Client: The target is the HicB-like antitoxin of toxin-antitoxin system domain-containing protein from Exiguobacterium, possibly one domain of it.
Target sequence: MQKFKYYAVITPDLEDGGFLVRFPDLENVYTEGETLLESVKHAEEVLESMLEVMIDYNDEFSPPSPVSEITIAEGESLVAVEVNVTPKGTTGDFRR
Starting nanobody, numbered sequentially along the chain: EVQLVESGGGLVQAGGSLRLSCVASGITISTNFLAWYRQPPGNERDWVATIYYRATMYADSVKGRFTVSRDNAKNTLYLQMNSLEPEDTATYYCWDRRNRIWGQGTLVTVSS

A model of the two together, with the target as the first chain:
């Protein structure tokens, strides 16, 4: 089990409603939610899930930036997201 | 019972296209982290693409050629494969992270 902490930026989706979630340090990891609280929950799930995939397949990914290096626009929220990853379970036991 | 069933595989010439389907039962795919993996003959299983809500993510080897999507009304995950190459020959599997389950796979053979 390994602990990871990344900042997520949550933006109101003015066109479709709800909220969009992005990770400044992980450009290919994002999600959405209907409410701000749901968006935080989805951010935790997608971060844990995608880190698990990347670690199991030895993909490289950026380390987290300090909060001082992250710029957000008016109306956006910045959330610290902490997850625990246990890499051995992502792909299942298909090779056996 | 939770099941994933892939279909749409077959023989296709290089440069061609196929769309794979993964029909889910016992779960609602709209809220799950879902993925496509593939296993080339004689090789290990490789990650291909994932979808979670509107987020889609792709392995570098397929980026720009493959598109993952889903139809929530049909509870079905899709993989649109364009510009197929012989190296894409593999058995393709869908995977649901929440339940840690795999489909039985569908074979794609790309001839040169």
All structures here are computed, not measured, and so is every effect on binding, judged from how a structure prediction model scored the interface.

Client: In the first trial, how would you characterise the impact of Tyr52 to Phe, Ala55 to Ser and Trp95 to Tyr on the bound state?

Consultant: The bound state is predicted to be strongly destabilised, so the starting design stays the best so far. Its Tyr52, in CDR2, lies against the target's Thr31, His42, Glu45 and Val46 and hydrogen-bonds to Glu45. Ala55, also in CDR2, touches Tyr30, while Trp95 in CDR3 has no steady target contact. The model finds no dependable pose for the variant, so there are no new contacts to read, and the three mutations can't be told apart.

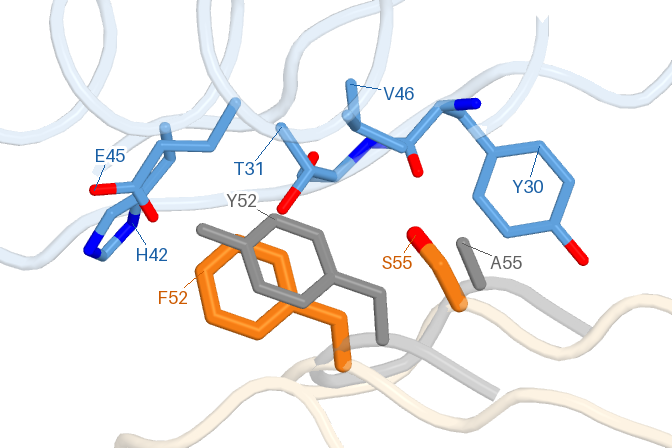
Tyr52 to Phe and Ala55 to Ser near the target's Tyr30, Thr31, His42, Glu45 and Val46, with the old side chains gray, the new ones orange and the target's residues blue. In every panel, a dashed line is a polar contact in that particular model; the description keeps to bonds found in a majority of the models.

Client: Should Ala55 to Ser, Met57 to Gln and Trp95 to Tyr together be considered a gain-of-binding variant?

Consultant: No, a large loss of binding is predicted, and the best design so far is unchanged. Met57, in CDR2, rests against the target's Asn28, Val29 and Met50, and Ala55 against Tyr30. Again no reliable pose emerges. Two of these mutations were also in the first trial, but nothing yet isolates either one, and the old contacts alone don't explain so large a drop.

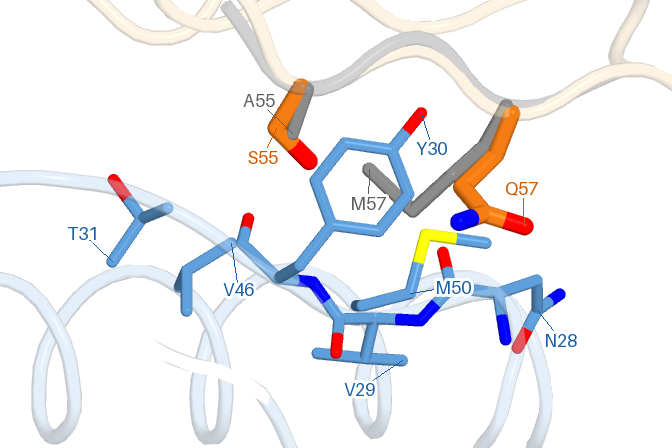
Met57 to Gln and Ala55 to Ser laid onto the earlier design's pose, near the target's Asn28, Val29, Tyr30 and Met50.

Client: For the variant with Phe33 to Thr, Tyr52 to Phe and Ala55 to Ser, indicate the direction of any change in binding to the target.

Consultant: Upward: binding is predicted to improve, and all three mutations are carried forward. In CDR1, Phe33 lay against the target's Ser49, Met50 and Val53; Thr33 instead hydrogen-bonds to Glu45. Phe52 keeps Tyr52's packing but gives up its hydrogen bond to Glu45. Ser55's side chain now hydrogen-bonds to the backbone of Asn28 and Tyr30. The pose also shifts, and some framework packing on Tyr57 and Met50 is lost. The new polar contacts probably help, though the credit is shared. Since Phe52 and Ser55 are tolerated here, suspicion over the first trial leans towards Trp95 to Tyr.

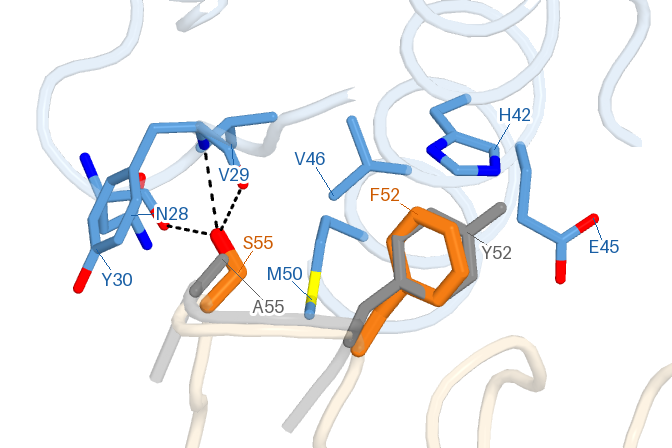
Tyr52 to Phe and Ala55 to Ser near the target's Asn28, Tyr30, His42, Glu45 and Val46.

Client: True or false: Tyr53 to Gly, Ser55 to Gln and Met57 to Phe would cost the best design so far some of its binding to the target.

Consultant: True, and the predicted loss is large, so none is kept. All three sit in CDR2. Tyr53 packs against the target's Glu32 and His42 and hydrogen-bonds to His42; Ser55 bonds to the backbone of Asn28 and Tyr30; Met57 nestles against Met50, Val53 and Met54. The variant yields no trustworthy pose. Glycine has no side chain to replace Tyr53's contacts, which may be part of the cost, but the trial doesn't separate the three.

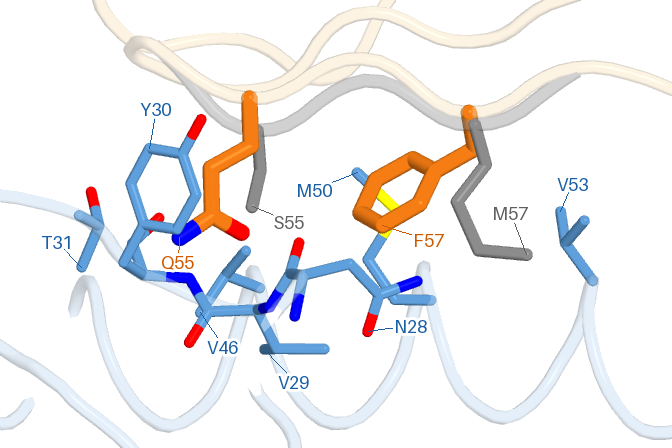
Ser55 to Gln and Met57 to Phe laid onto the earlier design's pose, near the target's Asn28, Tyr30, Met50 and Val53.

Client: I wonder whether Tyr53 to Arg, on its own, makes this binder a weaker binder of the target.

Consultant: Yes, a much weaker binder, by prediction, and Tyr53 stays. This time the loss belongs to one mutation. The tyrosine touches Glu32 and His42 and hydrogen-bonds to His42, whereas the arginine variant has no pose worth reading. Losing the aromatic ring is the likeliest reason, as an inference: a positive charge near Glu32 might otherwise have looked attractive.

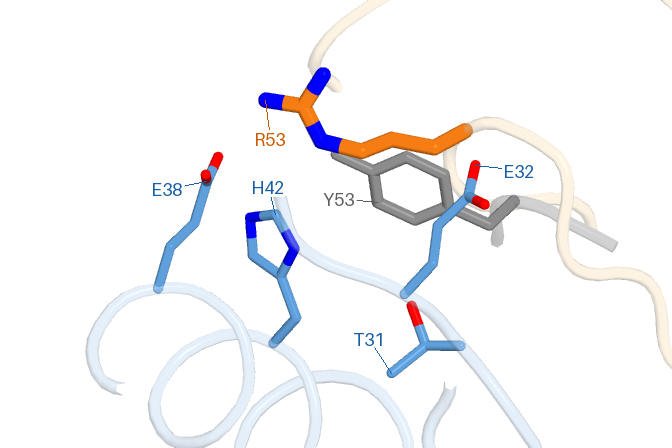
Tyr53 to Arg near the target's Thr31, Glu32, Glu38 and His42.

Client: Hypothetically, would Arg97 to Asn make this binder worse at binding the target or better?

Consultant: Worse, and by a large predicted margin; Arg97 is retained. This CDR3 residue forms salt bridges with the target's Glu45, Glu48 and Glu52 and packs on Glu48 and Ser49. With asparagine, the model can't place the complex with confidence. The plain inference is charge: asparagine is neutral and can't form salt bridges with those three acids.

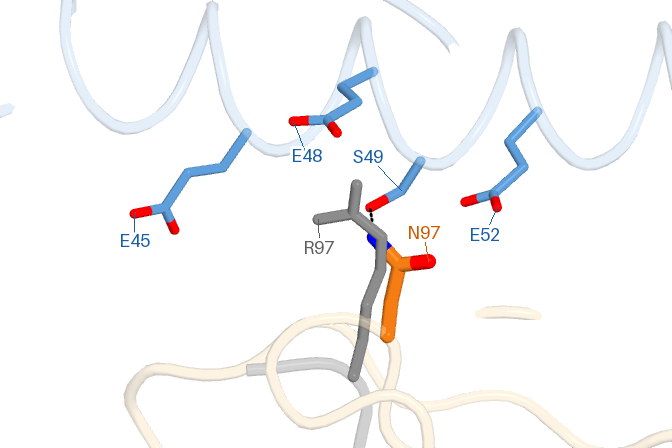
Arg97 to Asn near the target's Glu45, Glu48, Ser49 and Glu52.

Client: How would you characterise the impact of Thr50 to Asn, in CDR2, on the bound state?

Consultant: The bound state is predicted to be stabilised, and Asn50 joins the best design so far. The contacts don't show why. Residue 50 of the binder rests on Met50 of the target both before and after. Elsewhere, a few contacts even disappear: Tyr53 with Glu32, Arg54's packing on Tyr30, and Ser55's hydrogen bond to the backbone of Asn28. The gain is credited to this single mutation, but its cause stays open.

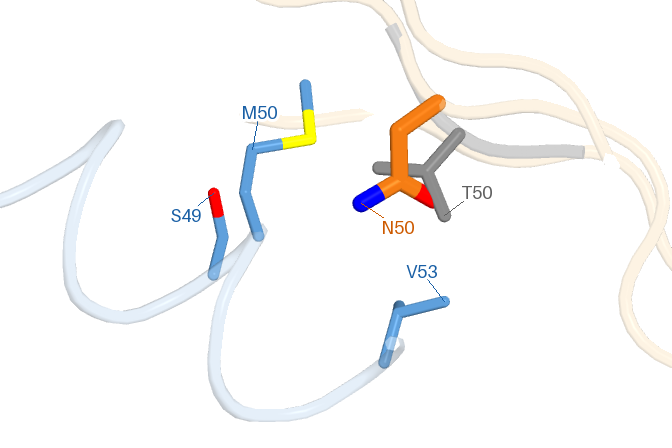
Thr50 to Asn near the target's Ser49, Met50 and Val53.

Client: Should Phe52 to Lys, Arg54 to Thr and Thr56 to Ile, all in CDR2, be considered a gain-of-binding variant?

Consultant: No, it is predicted to lose a great deal of binding, and the best design so far stands. Phe52 packs on the target's His42 and Glu45. Arg54 forms a salt bridge with Glu32, and its backbone hydrogen-bonds to Tyr30, as does the backbone of Thr56. The variant gives no dependable pose. Swapping an aromatic side chain for a charged, flexible one at position 52 may contribute, but the other two changes could matter as much.

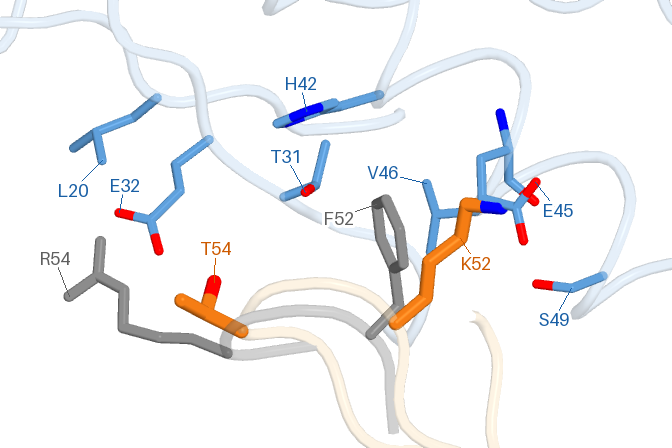
Phe52 to Lys and Arg54 to Thr laid onto the earlier design's pose, near the target's Thr31, Glu32, His42 and Glu45.

Client: For the Trp95 to Tyr variant, now alone, indicate the direction of any change in binding to the target.

Consultant: Sharply downward: binding is predicted to deteriorate, so Trp95 remains. Here the mutation is isolated, which strengthens the suspicion that it drove the losses in the first two trials. The contacts hardly explain it, since Trp95 makes only a faint contact with the target's Glu52 and the variant has no reliable pose to compare. Tyrosine is aromatic too, but smaller, so the tryptophan's bulk may matter.

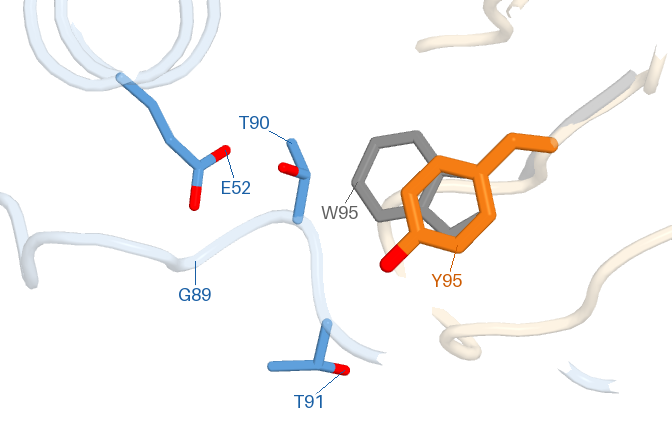
Trp95 to Tyr laid onto the earlier design's pose, near the target's Glu52, Gly89, Thr90 and Thr91.

Client: True or false: Phe52 to Asn, Ser55 to Ile and Met57 to Trp would cost the binder some of its binding to the target.

Consultant: True; a large loss is predicted, and nothing is carried forward. Phe52 covers His42 and Glu45, Ser55 hydrogen-bonds to the backbone of Tyr30 and packs on it, and Met57 sits against Met50 and Met54. No believable pose replaces these. Isoleucine's side chain can't form the hydrogen bond that Ser55 makes, a plausible part of the loss, though the three mutations remain entangled.

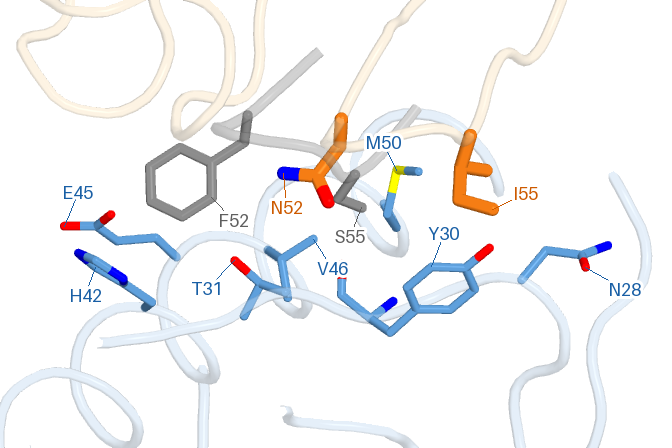
Phe52 to Asn and Ser55 to Ile near the target's Asn28, Tyr30, His42, Glu45 and Met50.

Client: Does combining Thr33 to Tyr, Phe52 to Val and Arg54 to Gln make this binder a weaker binder of the target?

Consultant: Yes, it is predicted to be far weaker, and the best design so far is untouched. Thr33 hydrogen-bonds to the target's Glu45, Phe52 packs on His42 and Glu45, and Arg54 has its salt bridge with Glu32 and a backbone hydrogen bond to Tyr30. The model settles on no clear pose for the variant. Valine is smaller than phenylalanine and not aromatic, so it would probably cover His42 less well, but the blame can't be assigned.

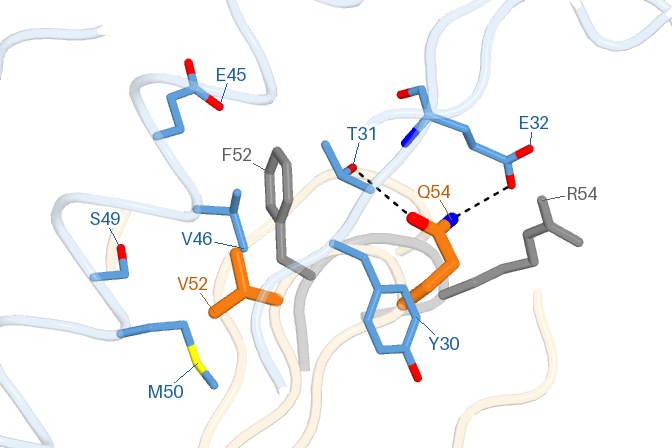
Arg54 to Gln and Phe52 to Val near the target's Tyr30, Thr31, Glu32 and Glu45.

Client: Hypothetically, would Tyr53 to His, Arg54 to Lys and Met57 to Gln make this binder worse at binding the target or better?

Consultant: Better, by a large predicted margin, and all three enter the best design so far. His53 still packs on the target's His42 and now hydrogen-bonds to it. Lys54 stays against Glu32, with a backbone hydrogen bond there in place of the one to Tyr30, although Arg54's salt bridge is gone. Gln57's side chain hydrogen-bonds to the backbone of Asn28 and packs on Asn28 and Met50, leaving Met54. Nearby, Thr56 gains a hydrogen bond to Tyr30, and the binder's Asp60 no longer crowds the target's Asp59, a like charge. The added polar contacts likely help, but no one mutation earns the credit.

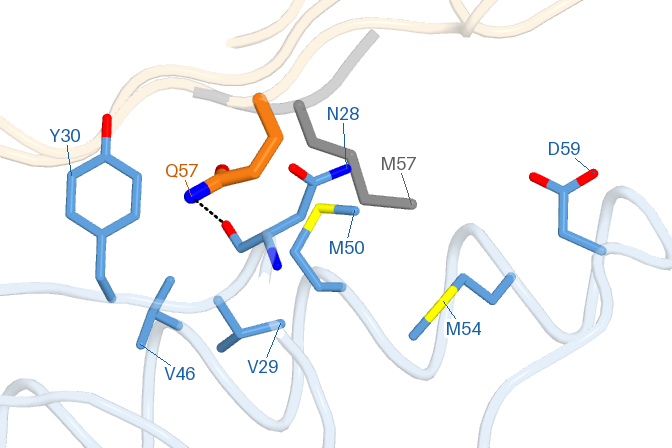
Met57 to Gln near the target's Asn28, Val29, Met50, Met54 and Asp59.

Client: How would you characterise the impact of Thr33 to Leu on the bound state?

Consultant: The bound state is predicted to be strongly destabilised, and Thr33 is kept. This variant does have a pose to read. Leu33 packs on the target's Glu45 and Ser49 but loses the hydrogen bond to Glu45, as a nonpolar side chain must. That is the likely cost. Arg100's salt bridge with Glu52 and Asn50's contact with Met50 also vanish, while new framework contacts with Tyr57 and Thr91 don't make up for it. The starting design managed with Phe33, but there Tyr52 hydrogen-bonded to Glu45.

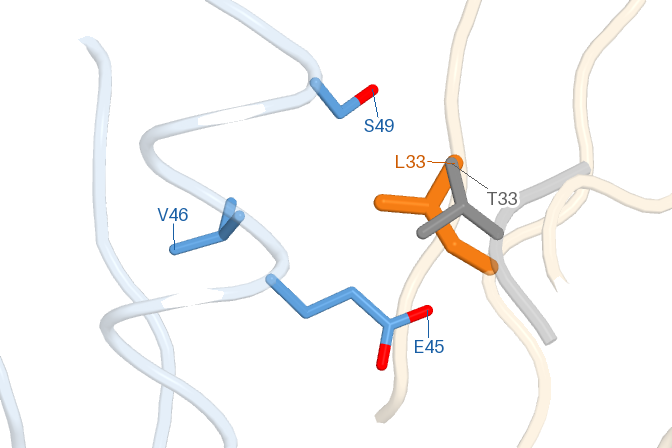
Thr33 to Leu near the target's Glu45, Val46 and Ser49.

Client: Should Thr33 to Glu, Asn50 to Thr and Ser55 to Tyr be considered a gain-of-binding variant?

Consultant: No, a heavy loss of binding is predicted, and all three are dropped. Thr33 hydrogen-bonds to the target's Glu45, Asn50 rests on Met50, and Ser55 bonds to the backbone of Tyr30 while packing on Tyr30 and Thr31. The variant has no pose to rely on. Glutamate at 33 would put a negative charge near Glu45, a probable source of repulsion. Asn50 to Thr also undoes an earlier gain, so the loss may have several sources.

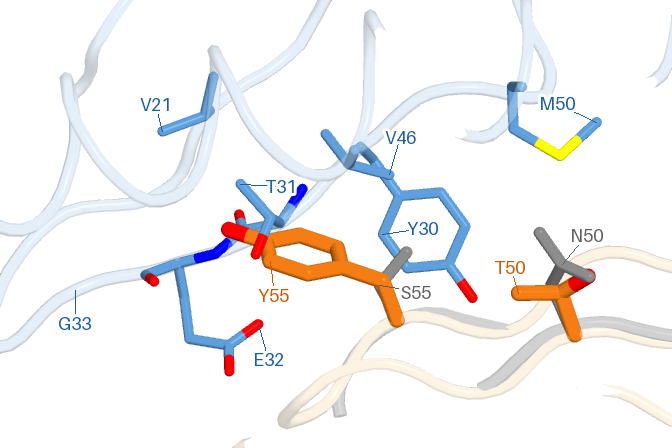
Ser55 to Tyr and Asn50 to Thr laid onto the earlier design's pose, near the target's Tyr30, Thr31, Val46 and Met50.

Client: For the variant with Ser55 to Ala, Tyr58 to Ala and Arg100 to Lys, indicate the direction of any change in binding to the target.

Consultant: Downward: binding is predicted to deteriorate, plainly but less drastically than in the other losing trials. The best design so far holds. Ala55 still packs on the target's Tyr30 and Thr31 but loses the hydrogen bond to Tyr30's backbone. Tyr58, in CDR2, had only a slight contact with Asn28, and Ala58 has none. In CDR3, Arg100 gives up its salt bridge with Glu52 and its hydrogen bond to the backbone of Gly89; Lys100 just grazes Gly89. The lost polar contacts at 55 and 100 probably account for the drop, in unknown shares.

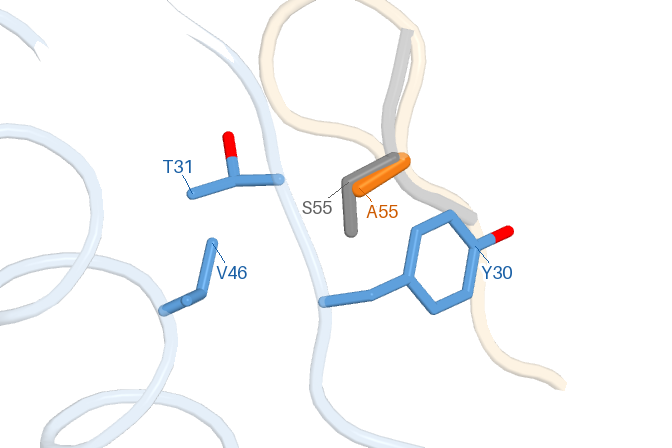
Ser55 to Ala near the target's Tyr30, Thr31 and Val46.

Client: True or false: Phe52 to Met, Tyr58 to Phe and Arg97 to Glu would cost the binder some of its binding to the target.

Consultant: True, with a large predicted loss, so none is adopted. Met52 keeps the contacts with His42 and Glu45 and adds Val46, and Phe58 loses only a slight touch on Asn28. Arg97, however, had salt bridges with Glu45, Glu48 and Glu52, and Glu97 sits close to Glu48 and Glu52 with the same negative charge. That repulsion is the likeliest cause, though the trial doesn't isolate it. Thr33's hydrogen bond to Glu45 goes too, and new contacts between the framework and Lys88 and Thr90 don't compensate.

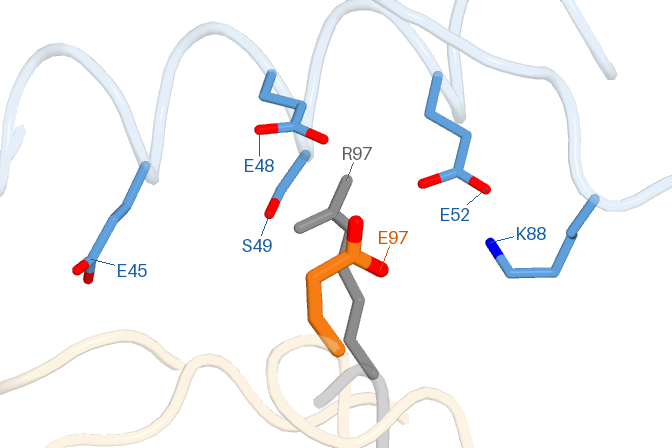
Arg97 to Glu near the target's Glu45, Glu48, Ser49, Glu52 and Lys88.

Client: Would Phe52 to Lys, His53 to Ser and Trp95 to Leu make this binder a weaker binder of the target?

Consultant: Yes, much weaker, according to the prediction, and the best design so far stays as it was. Phe52 packs on the target's His42 and Glu45, His53 packs on and hydrogen-bonds to His42, and Trp95 now packs on Thr90. No dependable pose survives the change. All three mutations remove an aromatic side chain, which probably weakens the packing, but their separate shares are unknown.

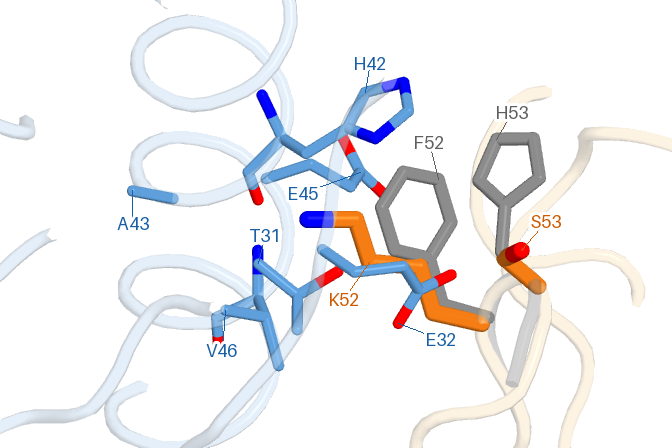
Phe52 to Lys and His53 to Ser laid onto the earlier design's pose, near the target's Thr31, Glu32, His42 and Glu45.

Client: Which design is the overall best, and how does it compare with the start?

Consultant: It is the one that came out of the Tyr53 to His, Arg54 to Lys and Met57 to Gln trial. It carries Thr33, Asn50, Phe52, His53, Lys54, Ser55 and Gln57, and is predicted to bind far better than the start, with a confidently modelled interface.
Final sequence: EVQLVESGGGLVQAGGSLRLSCVASGITISTNTLAWYRQPPGNERDWVANIFHKSTQYADSVKGRFTVSRDNAKNTLYLQMNSLEPEDTATYYCWDRRNRIWGQGTLVTVSS

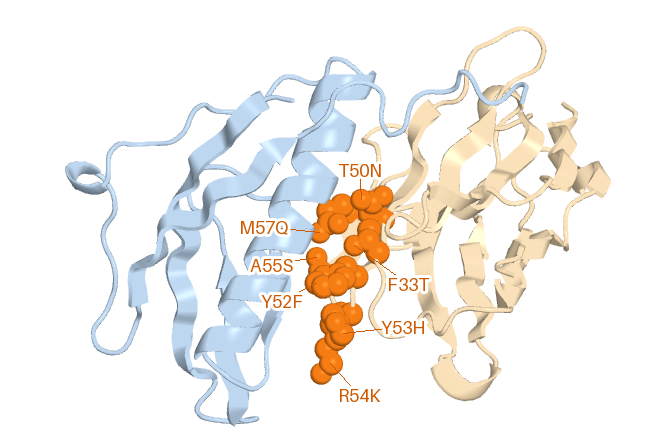
The whole final complex, with the target pale blue, the binder pale orange and the side chains that differ from the start as orange spheres.

Client: What, then, does this target want from a binder?

Consultant: The predictions favor positive charge in CDR3 facing Glu45, Glu48 and Glu52. Arg97 is the clearest case: neutral asparagine fails alone, and glutamate fails in company. Arg100 appears to help, though its lysine swap was never tried alone. Position 33 suits a small polar residue that can hydrogen-bond to Glu45; leucine fails there alone.

In CDR2, position 52 favors an aromatic side chain over His42 and Glu45. Tyrosine and phenylalanine both serve, while lysine, asparagine, valine and methionine appear only in losing combinations. Position 53 favors tyrosine or, in the best design, histidine against His42; arginine fails alone. Position 54 has worked with arginine or lysine beside Glu32. Serine at 55 and glutamine at 57 reach the backbone of the strand and loop around Tyr30 and Asn28, and bulkier replacements at either position fall only in losing groups. Asn50 is favored over threonine for reasons the contacts don't reveal.

Trp95 is best left alone, even though its contacts are modest. The framework residues Tyr37, Arg45, Trp47 and Trp102 pack on Tyr57, Met50 and Phe94 but were never varied, so their importance is untested. Above all, the predictions advise against negative charge near the target's glutamates, and against trading away aromatic packing at His42.